# Designing a minibinder against a Streptomyces Nudix hydrolase domain

The surface this binder covers is a helix and its neighboring loops on a Nudix hydrolase domain-containing protein from Streptomyces. It is rich in acidic side chains, with small nonpolar residues and an arginine among them.

Target sequence: MRRRVSAYAVVTRRDALLLTRLSAASPVFTPGLWHLPGGGIDPGEQPVEALARELAEETGLTLTGARLLDARTYAARRNGIDWHLVGLFYAVEVAPGTPVVVEAEGSTAAVAWRPRSGLTGAELSPAAADALTLLAHPAR

Starting minibinder, 72 residues: RRLSEEEVARLQAELAERVKAAPDPEGAMKQFVREVFQIGAFPVIGPLVRHYYKLRREDPEIAERQARARRQ

Modelled complex:
Amino acid sequence: MRRRVSAYAVVTRRDALLLTRLSAASPVFTPGLWHLPGGGIDPGEQPVEALARELAEETGLTLTGARLLDARTYAARRNGIDWHLVGLFYAVEVAPGTPVVVEAEGSTAAVAWRPRSGLTGAELSPAAADALTLLAHPAR
Amino acid sequence: RRLSEEEVARLQAELAERVKAAPDPEGAMKQFVREVFQIGAFPVIGPLVRHYYKLRREDPEIAERQARARRQ
């Protein structure tokens, strides 16, 4: 069993959600799924500090504000490793700009503004699916 | 508060100095980001991180040091 605390950015623009597509380098969730910008909080980092850095690495965008929305847990099994994740969800504001993956060799293969109405649960990581629920309705 | 282009350039230059001197370039970048975060300068973190990856792409010595640090 491995444990991880991650910070995730919920970034919206009109009816779109900012999503990152997982590369083959993803350690926890299945490559090819659309996921949220963010990642593990390193020792000594604050959650928003880590989120600002990860947002820039994965999307090229600059975090200008963050507000905590929710915390959720996930269990995942990948390559014989059992994971226990705590995900911290932040409503994030960004400076103007076009998203682009900056860290080419990381866990992010692509970044896009995805219209929320066109997303299906099958293409989303569990965290990305929960973000849609949070935006539409309070969690049960 | 927004920082001027001159302030951002000075911070990018300071980041470059630290990264070029460090046996662990990514660790140095993260330490600098932490320092900037502590003074509340959120808008400069994106430009700093992007500048780090530009340096890493353009300077083979930084790239090699980072590869070595990752193996340790």
């Amino acid at each position: 069993m491995r444990r991880r605390v991650s910070a995730y950015a919920v970034v919206t623009r009109r009816d779109a959600l900012l999503l990152t597509r997982l590369s083959a380098a993803s350690p926890v969730f299945t490559p090819g799924l659309w996921h949220l910008p963010g990642g593990g909080i390193d020792p000594g980092e604050q959650p928003v500090e880590a989120l600002a850095r990860e947002l820039a690495e994965e999307t090229g965008l600059t975090l200008t504000g963050a507000r905590l929305l929710d915390a959720r847990t996930y269990a995942a099994r990948r390559n014989g490793i059992d994971w226990h994740l705590v995900g911290l969800f932040y409503a994030v504001e960004v400076a103007p700009g076009t998203p682009v993956v900056v860290e080419a060799e990381g866990s992010t293969a692509a970044v896009a503004w995805r219209p929320r109405s066109g997303l299906t649960g099958a293409e989303l990581s569990p965290a990305a699916a929960d973000a849609l629920t949070l935006l539409a309705h309070p969690a049960r | 508060r927004r920082l001027s282009e001159e302030e951002v350039a000075r911070l990018q230059a300071e980041l470059a100095e630290r990264v070029k001197a460090a046996p662990d370039p990514e660790g140095a970048m993260k330490q600098f980001v932490r320092e900037v975060f502590q003074i509340g300068a959120f808008p400069v973190i994106g430009p700093l991180v992007r500048h780090y990856y530009k340096l890493r792409r353009e300077d083979p010595e930084i790239a090699e040091r980072q590869a070595r640090a990752r193996r340790q």

All structures and effects on binding here are computed from a model of the interface, not measured. Each variant is built on the running best, initially the starting design, and compared with it.

## Where the binder's helices meet the target helix

What does Phe37Leu, in the binder's second helix, do? Predicted affinity falls sharply. Phe37 rests against target Gln46, Val48 and Glu49, whereas the leucine variant cannot be placed reliably on the target. A smaller, branched side chain may cover this patch less well than a flat ring.

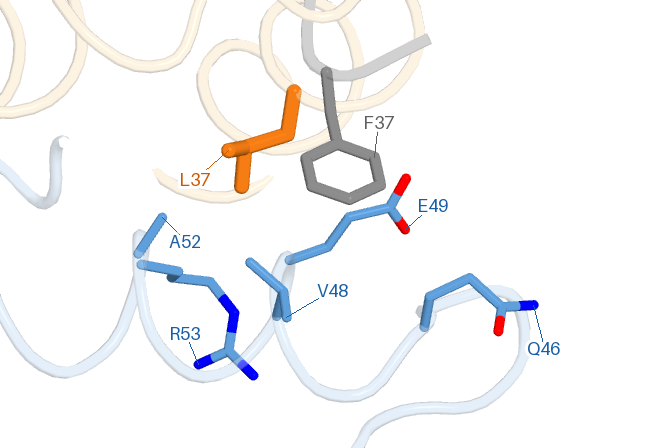
Phe37Leu near target Gln46, Val48 and Glu49, with the old side chain gray, the new one orange and target residues blue. Throughout, dashed lines are the polar contacts of just the one model drawn; the text follows the consensus of the predictions, so the two can differ.

How does Phe37Tyr/Ile39Glu fare? The modelled interface improves, and this variant becomes the running best. Tyrosine keeps the ring's contacts with target Gln46, Val48 and Glu49, while binder position 39 has no consistent partner before or after. The contacts do not explain the gain, and neither mutation can be credited alone.

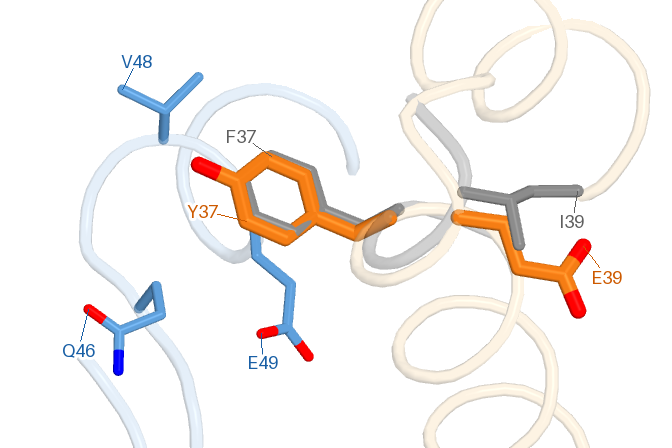
Phe37Tyr/Ile39Glu with target Gln46, Val48 and Glu49.

What about Tyr53Leu, in the binder's third helix? Predicted binding is much weaker. The tyrosine hydrogen-bonds to target Glu57 and lies against it, Val102 and Glu103. Leucine has neither ring nor hydroxyl, and the binder docks differently, bringing the new side chain against target Leu68 and Asp70.

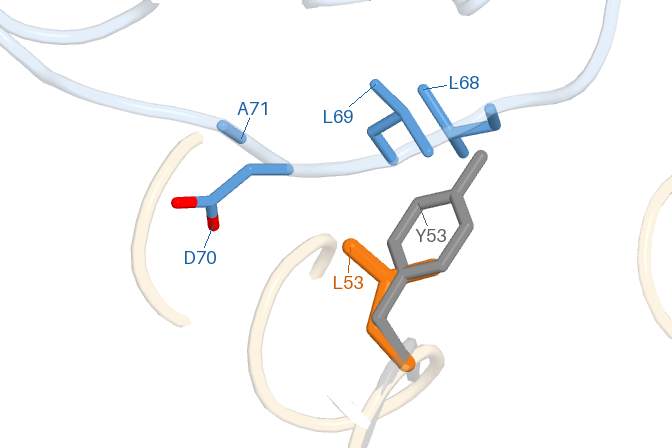
Tyr53Leu near target Leu68 and Asp70, with the old binder laid onto the new pose.

Does Tyr37Leu suit the binder now that it carries Glu39? The modelled interaction gets far weaker. Without the ring over target Gln46, Val48 and Glu49, no dependable binding arrangement emerges. Leucine thus does poorly in both backgrounds, which suggests that being hydrophobic is not enough here.

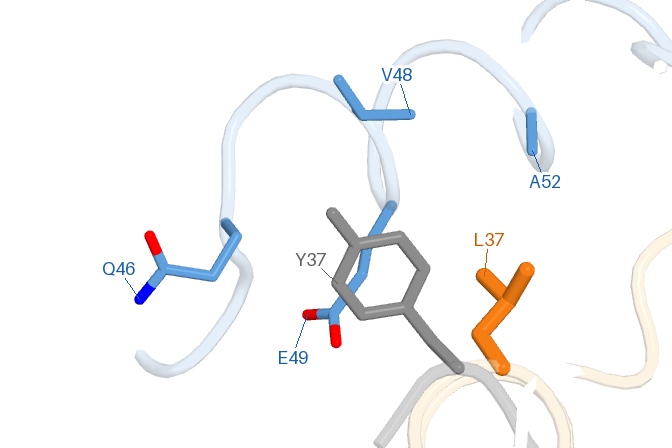
Tyr37Leu with target Gln46, Val48, Glu49 and Ala52.

## The target loop around Gly60

What follows from Arg50Gln, in the third helix? It is expected to reduce affinity greatly. Arginine lies against target Gly60 and hydrogen-bonds to its backbone and to Thr62. The shorter, neutral glutamine keeps only the backbone bond, and binder Pro47 also loses contact with target Thr62. Arginine's reach and multiple hydrogen-bond donors probably help it span this loop.

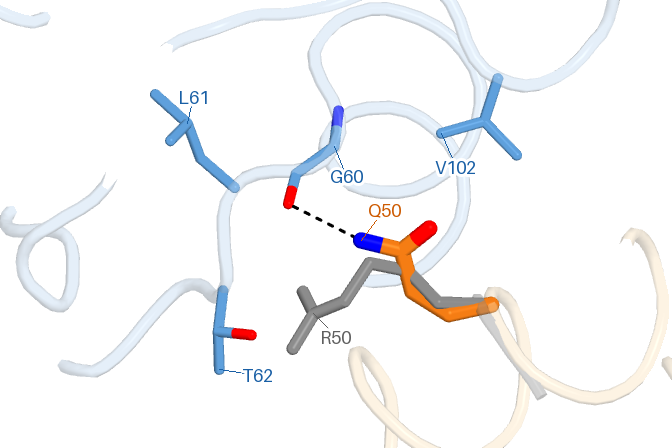
Arg50Gln with target Gly60, Leu61, Thr62 and Val102.

And Arg50Ser? The modelled interface deteriorates severely. Serine touches and hydrogen-bonds to target Thr62 but gives up Gly60. The binder shifts, gaining some packing along the target helix while its Met29 leaves target Arg53 and its Arg34 stops packing against target Glu49. Holding just part of the loop appears insufficient.

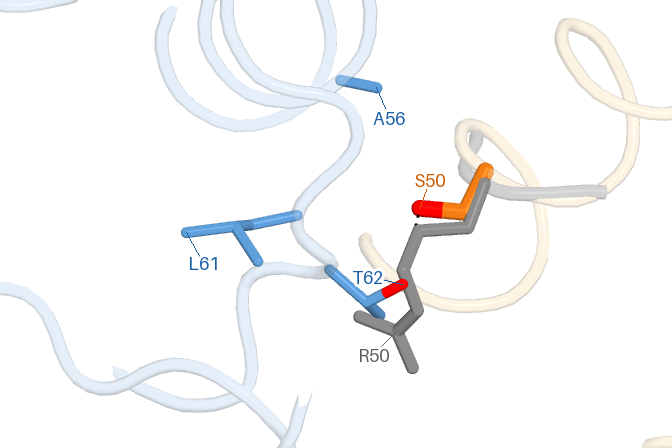
Arg50Ser near target Ala56, Leu61 and Thr62, with the old binder laid onto the new pose.

How do the adjacent mutations Val49Ala/Arg50Phe behave? Predicted affinity drops steeply, and the binder's placement becomes uncertain. Alanine trims a valine that sits against target Arg53 and Ala56, while the phenylalanine side chain cannot supply arginine's hydrogen bonds to the loop. Either loss, or both, could be responsible.

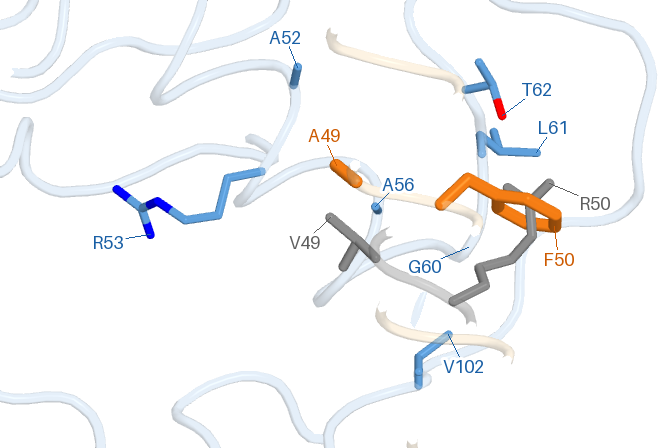
Val49Ala/Arg50Phe with target Arg53, Ala56, Gly60 and Thr62.

## The target helix and its flanking loops

What happens with Lys30Glu/Tyr37Met, both in the second helix? Predicted binding is far weaker, with no trustworthy docking. Binder Lys30 forms a salt bridge with target Asp42, although it also lies against the positive target Arg53. Glutamate might suit that arginine but would repel the aspartate, and methionine removes the ring at binder position 37. The effects cannot be separated.

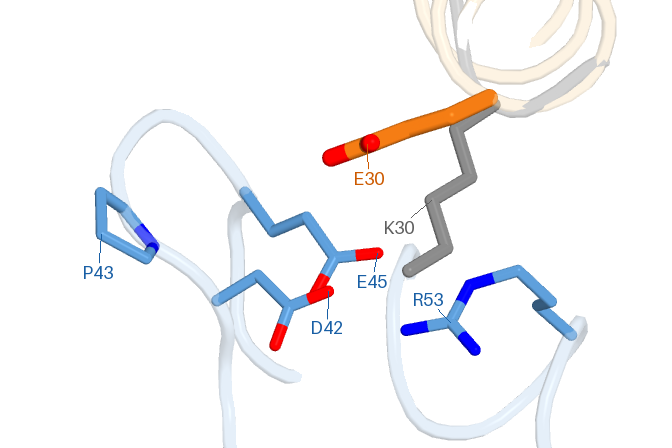
Lys30Glu near target Asp42 and Arg53, with the variant laid onto the earlier design's pose.

Where does Gly46Leu/Arg50Gly lead? The modelled interaction becomes much weaker. Binder Gly46 only grazes target Ala56 and Thr62, while leucine presses against Ala56 and Gly60. Glycine at binder position 50 forfeits the loop hydrogen bonds. Despite some new packing elsewhere, binder Tyr37, Pro47 and Val49 lose target Gln46, Thr62 and Arg53, respectively. Both mutations may contribute.

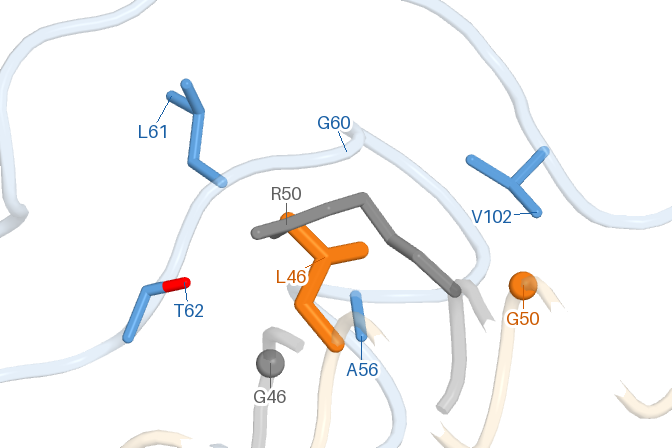
Gly46Leu/Arg50Gly with target Ala56, Gly60, Thr62 and Val102.

How does the binder respond to Tyr53Ile? Predicted affinity falls. Isoleucine cannot reproduce the hydrogen bond to target Glu57, and the binder adopts another orientation, with this side chain against target Leu68 and Asp70. The penalty is milder than with leucine, but both results suggest that tyrosine helps set the binder's position.

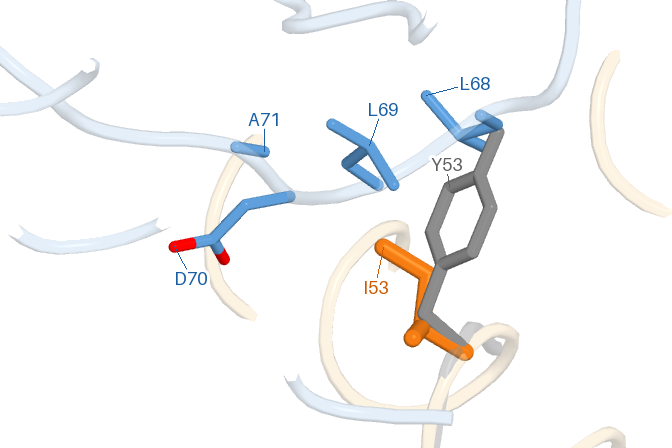
Tyr53Ile near target Leu68 and Asp70, with the old binder laid onto the new pose.

What does the charge reversal Glu26Lys do in the second helix? It is expected to enhance affinity, and it joins the running best. The original glutamate sits near target Glu57, negative beside negative. Lysine instead forms salt bridges with target Glu57 and Glu103, so the gain plausibly comes from turning repulsion into attraction.

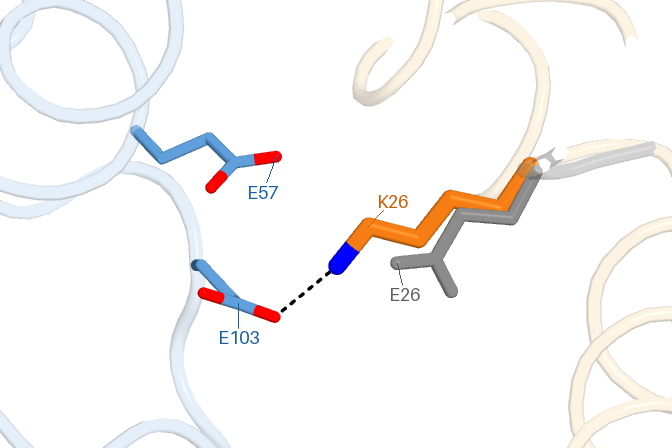
Glu26Lys with target Glu57 and Glu103.

What comes of Ile45Val/Tyr53Lys, in the third helix? The modelled interface deteriorates badly, leaving the binding geometry unresolved. Valine shortens the side chain that covers target Ala52. Lysine could in principle pair with target Glu57 or Glu103, but it replaces the ring that rests against them. The variant does not reveal which change matters more.

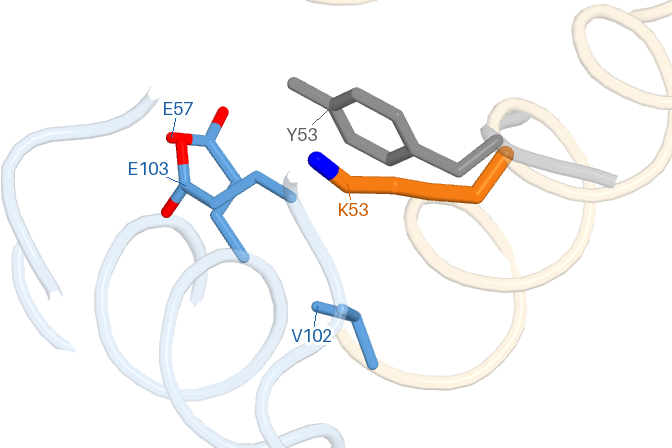
Tyr53Lys with target Glu57, Val102 and Glu103.

What is the effect of Gly46Tyr alone? Predicted binding weakens greatly. Where glycine scarcely meets the target, tyrosine lies against Ala56 and Gly60, and binder Gln38 gains a hydrogen bond to target Glu49. Yet binder Tyr37, Pro47 and Val49 lose the same contacts as in Gly46Leu/Arg50Gly. With binder Arg50 retained this time, bulk at position 46 seems enough to disturb the surrounding fit.

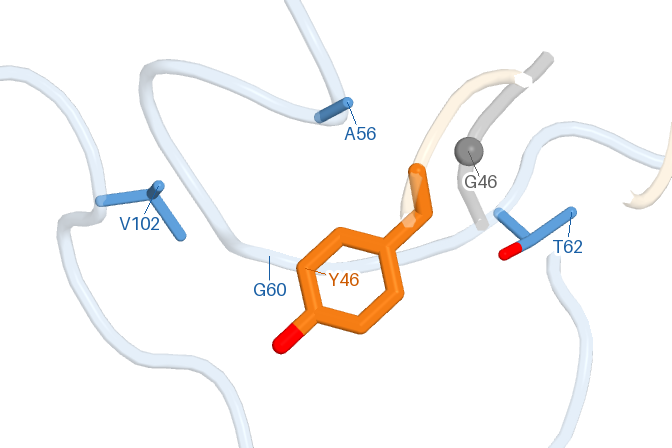
Gly46Tyr with target Ala56, Gly60, Thr62 and Val102.

Does Val49Leu make a difference? Predicted affinity plunges. Valine fits against target Arg53 and Ala56, whereas the leucine variant has no well-defined placement. Leucine is only a carbon larger, but it branches farther from the backbone and may not fit between the closely packed helices.

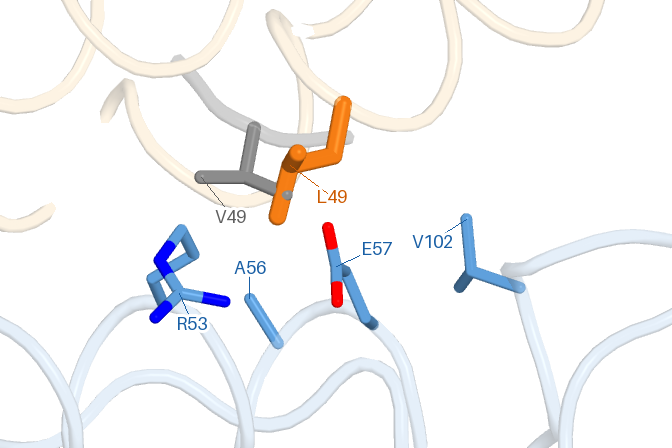
Val49Leu with target Arg53, Ala56, Glu57 and Val102.

## The rim near target Leu63 and the binder's N-terminus

How does Phe42Ile, early in the third helix, turn out? The modelled interaction gets stronger, and the running best takes on this mutation. Phenylalanine leans on target Leu63 and Thr64, while isoleucine only brushes Val48 and Leu63. The ring appears dispensable, though these contacts do not explain the improvement.

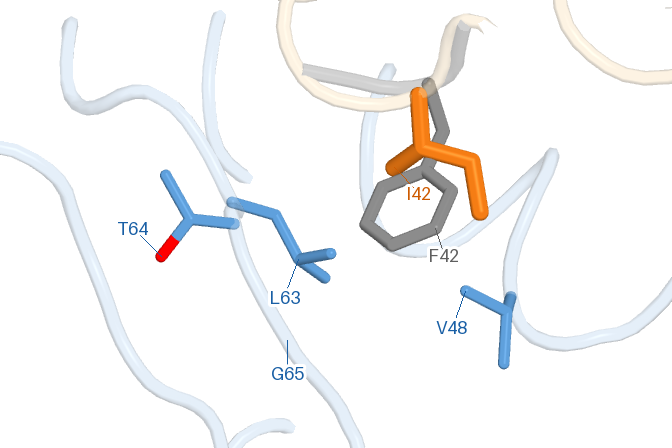
Phe42Ile with target Val48, Leu63, Thr64 and Gly65.

What of Arg2Pro, in the binder's N-terminal loop? Predicted binding is essentially unchanged, and the running best keeps arginine. Neither residue makes lasting contact with the target, consistent with a position outside the interface.

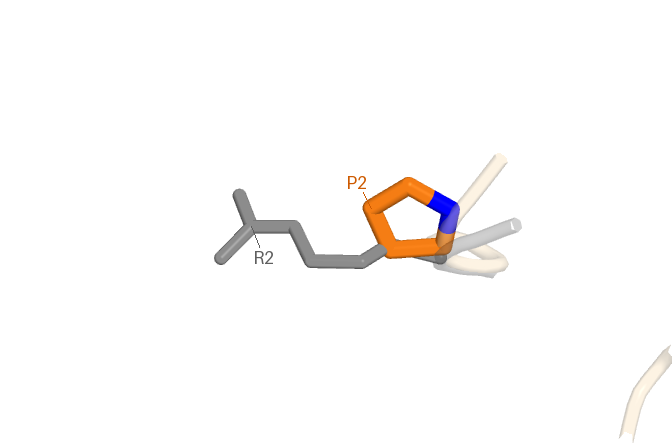
Arg2Pro, with no target residue close enough to be drawn.

## The patch around target Glu49

What does Val33His bring to the second helix? It is expected to reduce affinity substantially. Valine only skims target Glu49, whereas histidine hydrogen-bonds to it and packs against it and Arg53. Binder Ile45 also reaches target Glu49, but binder Met29 loses target Arg53, and binder Tyr37 loses target Val48. The larger side chain may make its contacts at the expense of more useful ones.

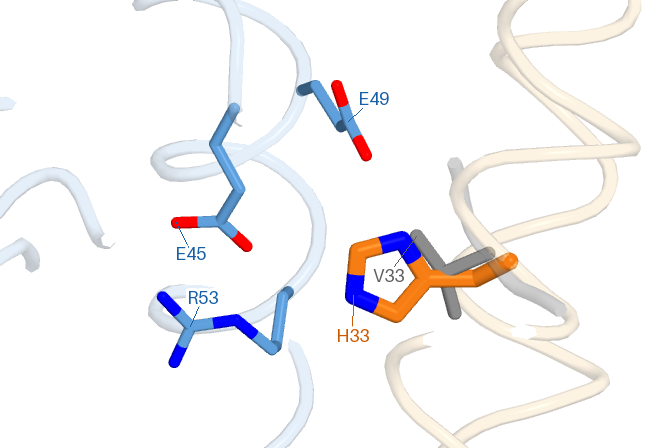
Val33His with target Glu45, Glu49 and Arg53.

## The interface as a whole

The best design overall carries Glu26Lys/Phe37Tyr/Ile39Glu/Phe42Ile. Its predicted binding is much stronger than that of the starting design, and its interface is modelled with confidence.

Final sequence: RRLSEEEVARLQAELAERVKAAPDPKGAMKQFVREVYQEGAIPVIGPLVRHYYKLRREDPEIAERQARARRQ

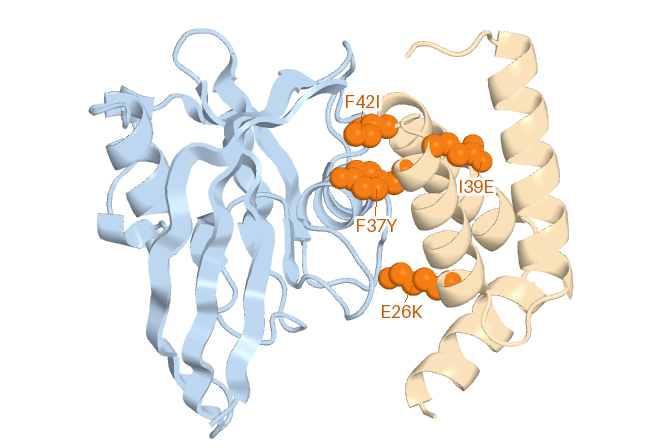
The final complex, with the target pale blue, the binder pale orange and side chains that differ from the start as orange spheres.

The predictions favor positive side chains facing this target's acidic residues. Binder Lys26 pairs with target Glu57 and Glu103, Lys30 with target Asp42, Arg34 with target Glu49, and Arg56 with target Glu105. Of these, only Lys26 is tested in isolation. At binder position 50 they favor arginine, which hydrogen-bonds to both the target's Gly60 backbone and Thr62.

They also favor an aromatic ring at binder position 37, over target Gln46, Val48 and Glu49, and tyrosine at binder position 53, against target Glu57, Val102 and Glu103. Along the target helix, compact residues are preferred: binder Val33, Gly46 and Val49. Binder Met29, Ile45 and Pro47 add packing, and isoleucine is preferred to phenylalanine at binder position 42.

The changes to avoid, by these predictions, are an acidic residue at binder position 26, aliphatic replacements for the rings at 37 and 53, shorter side chains at 50, and added bulk at 33, 46 or 49. On this surface, a new contact is best judged together with whatever it displaces.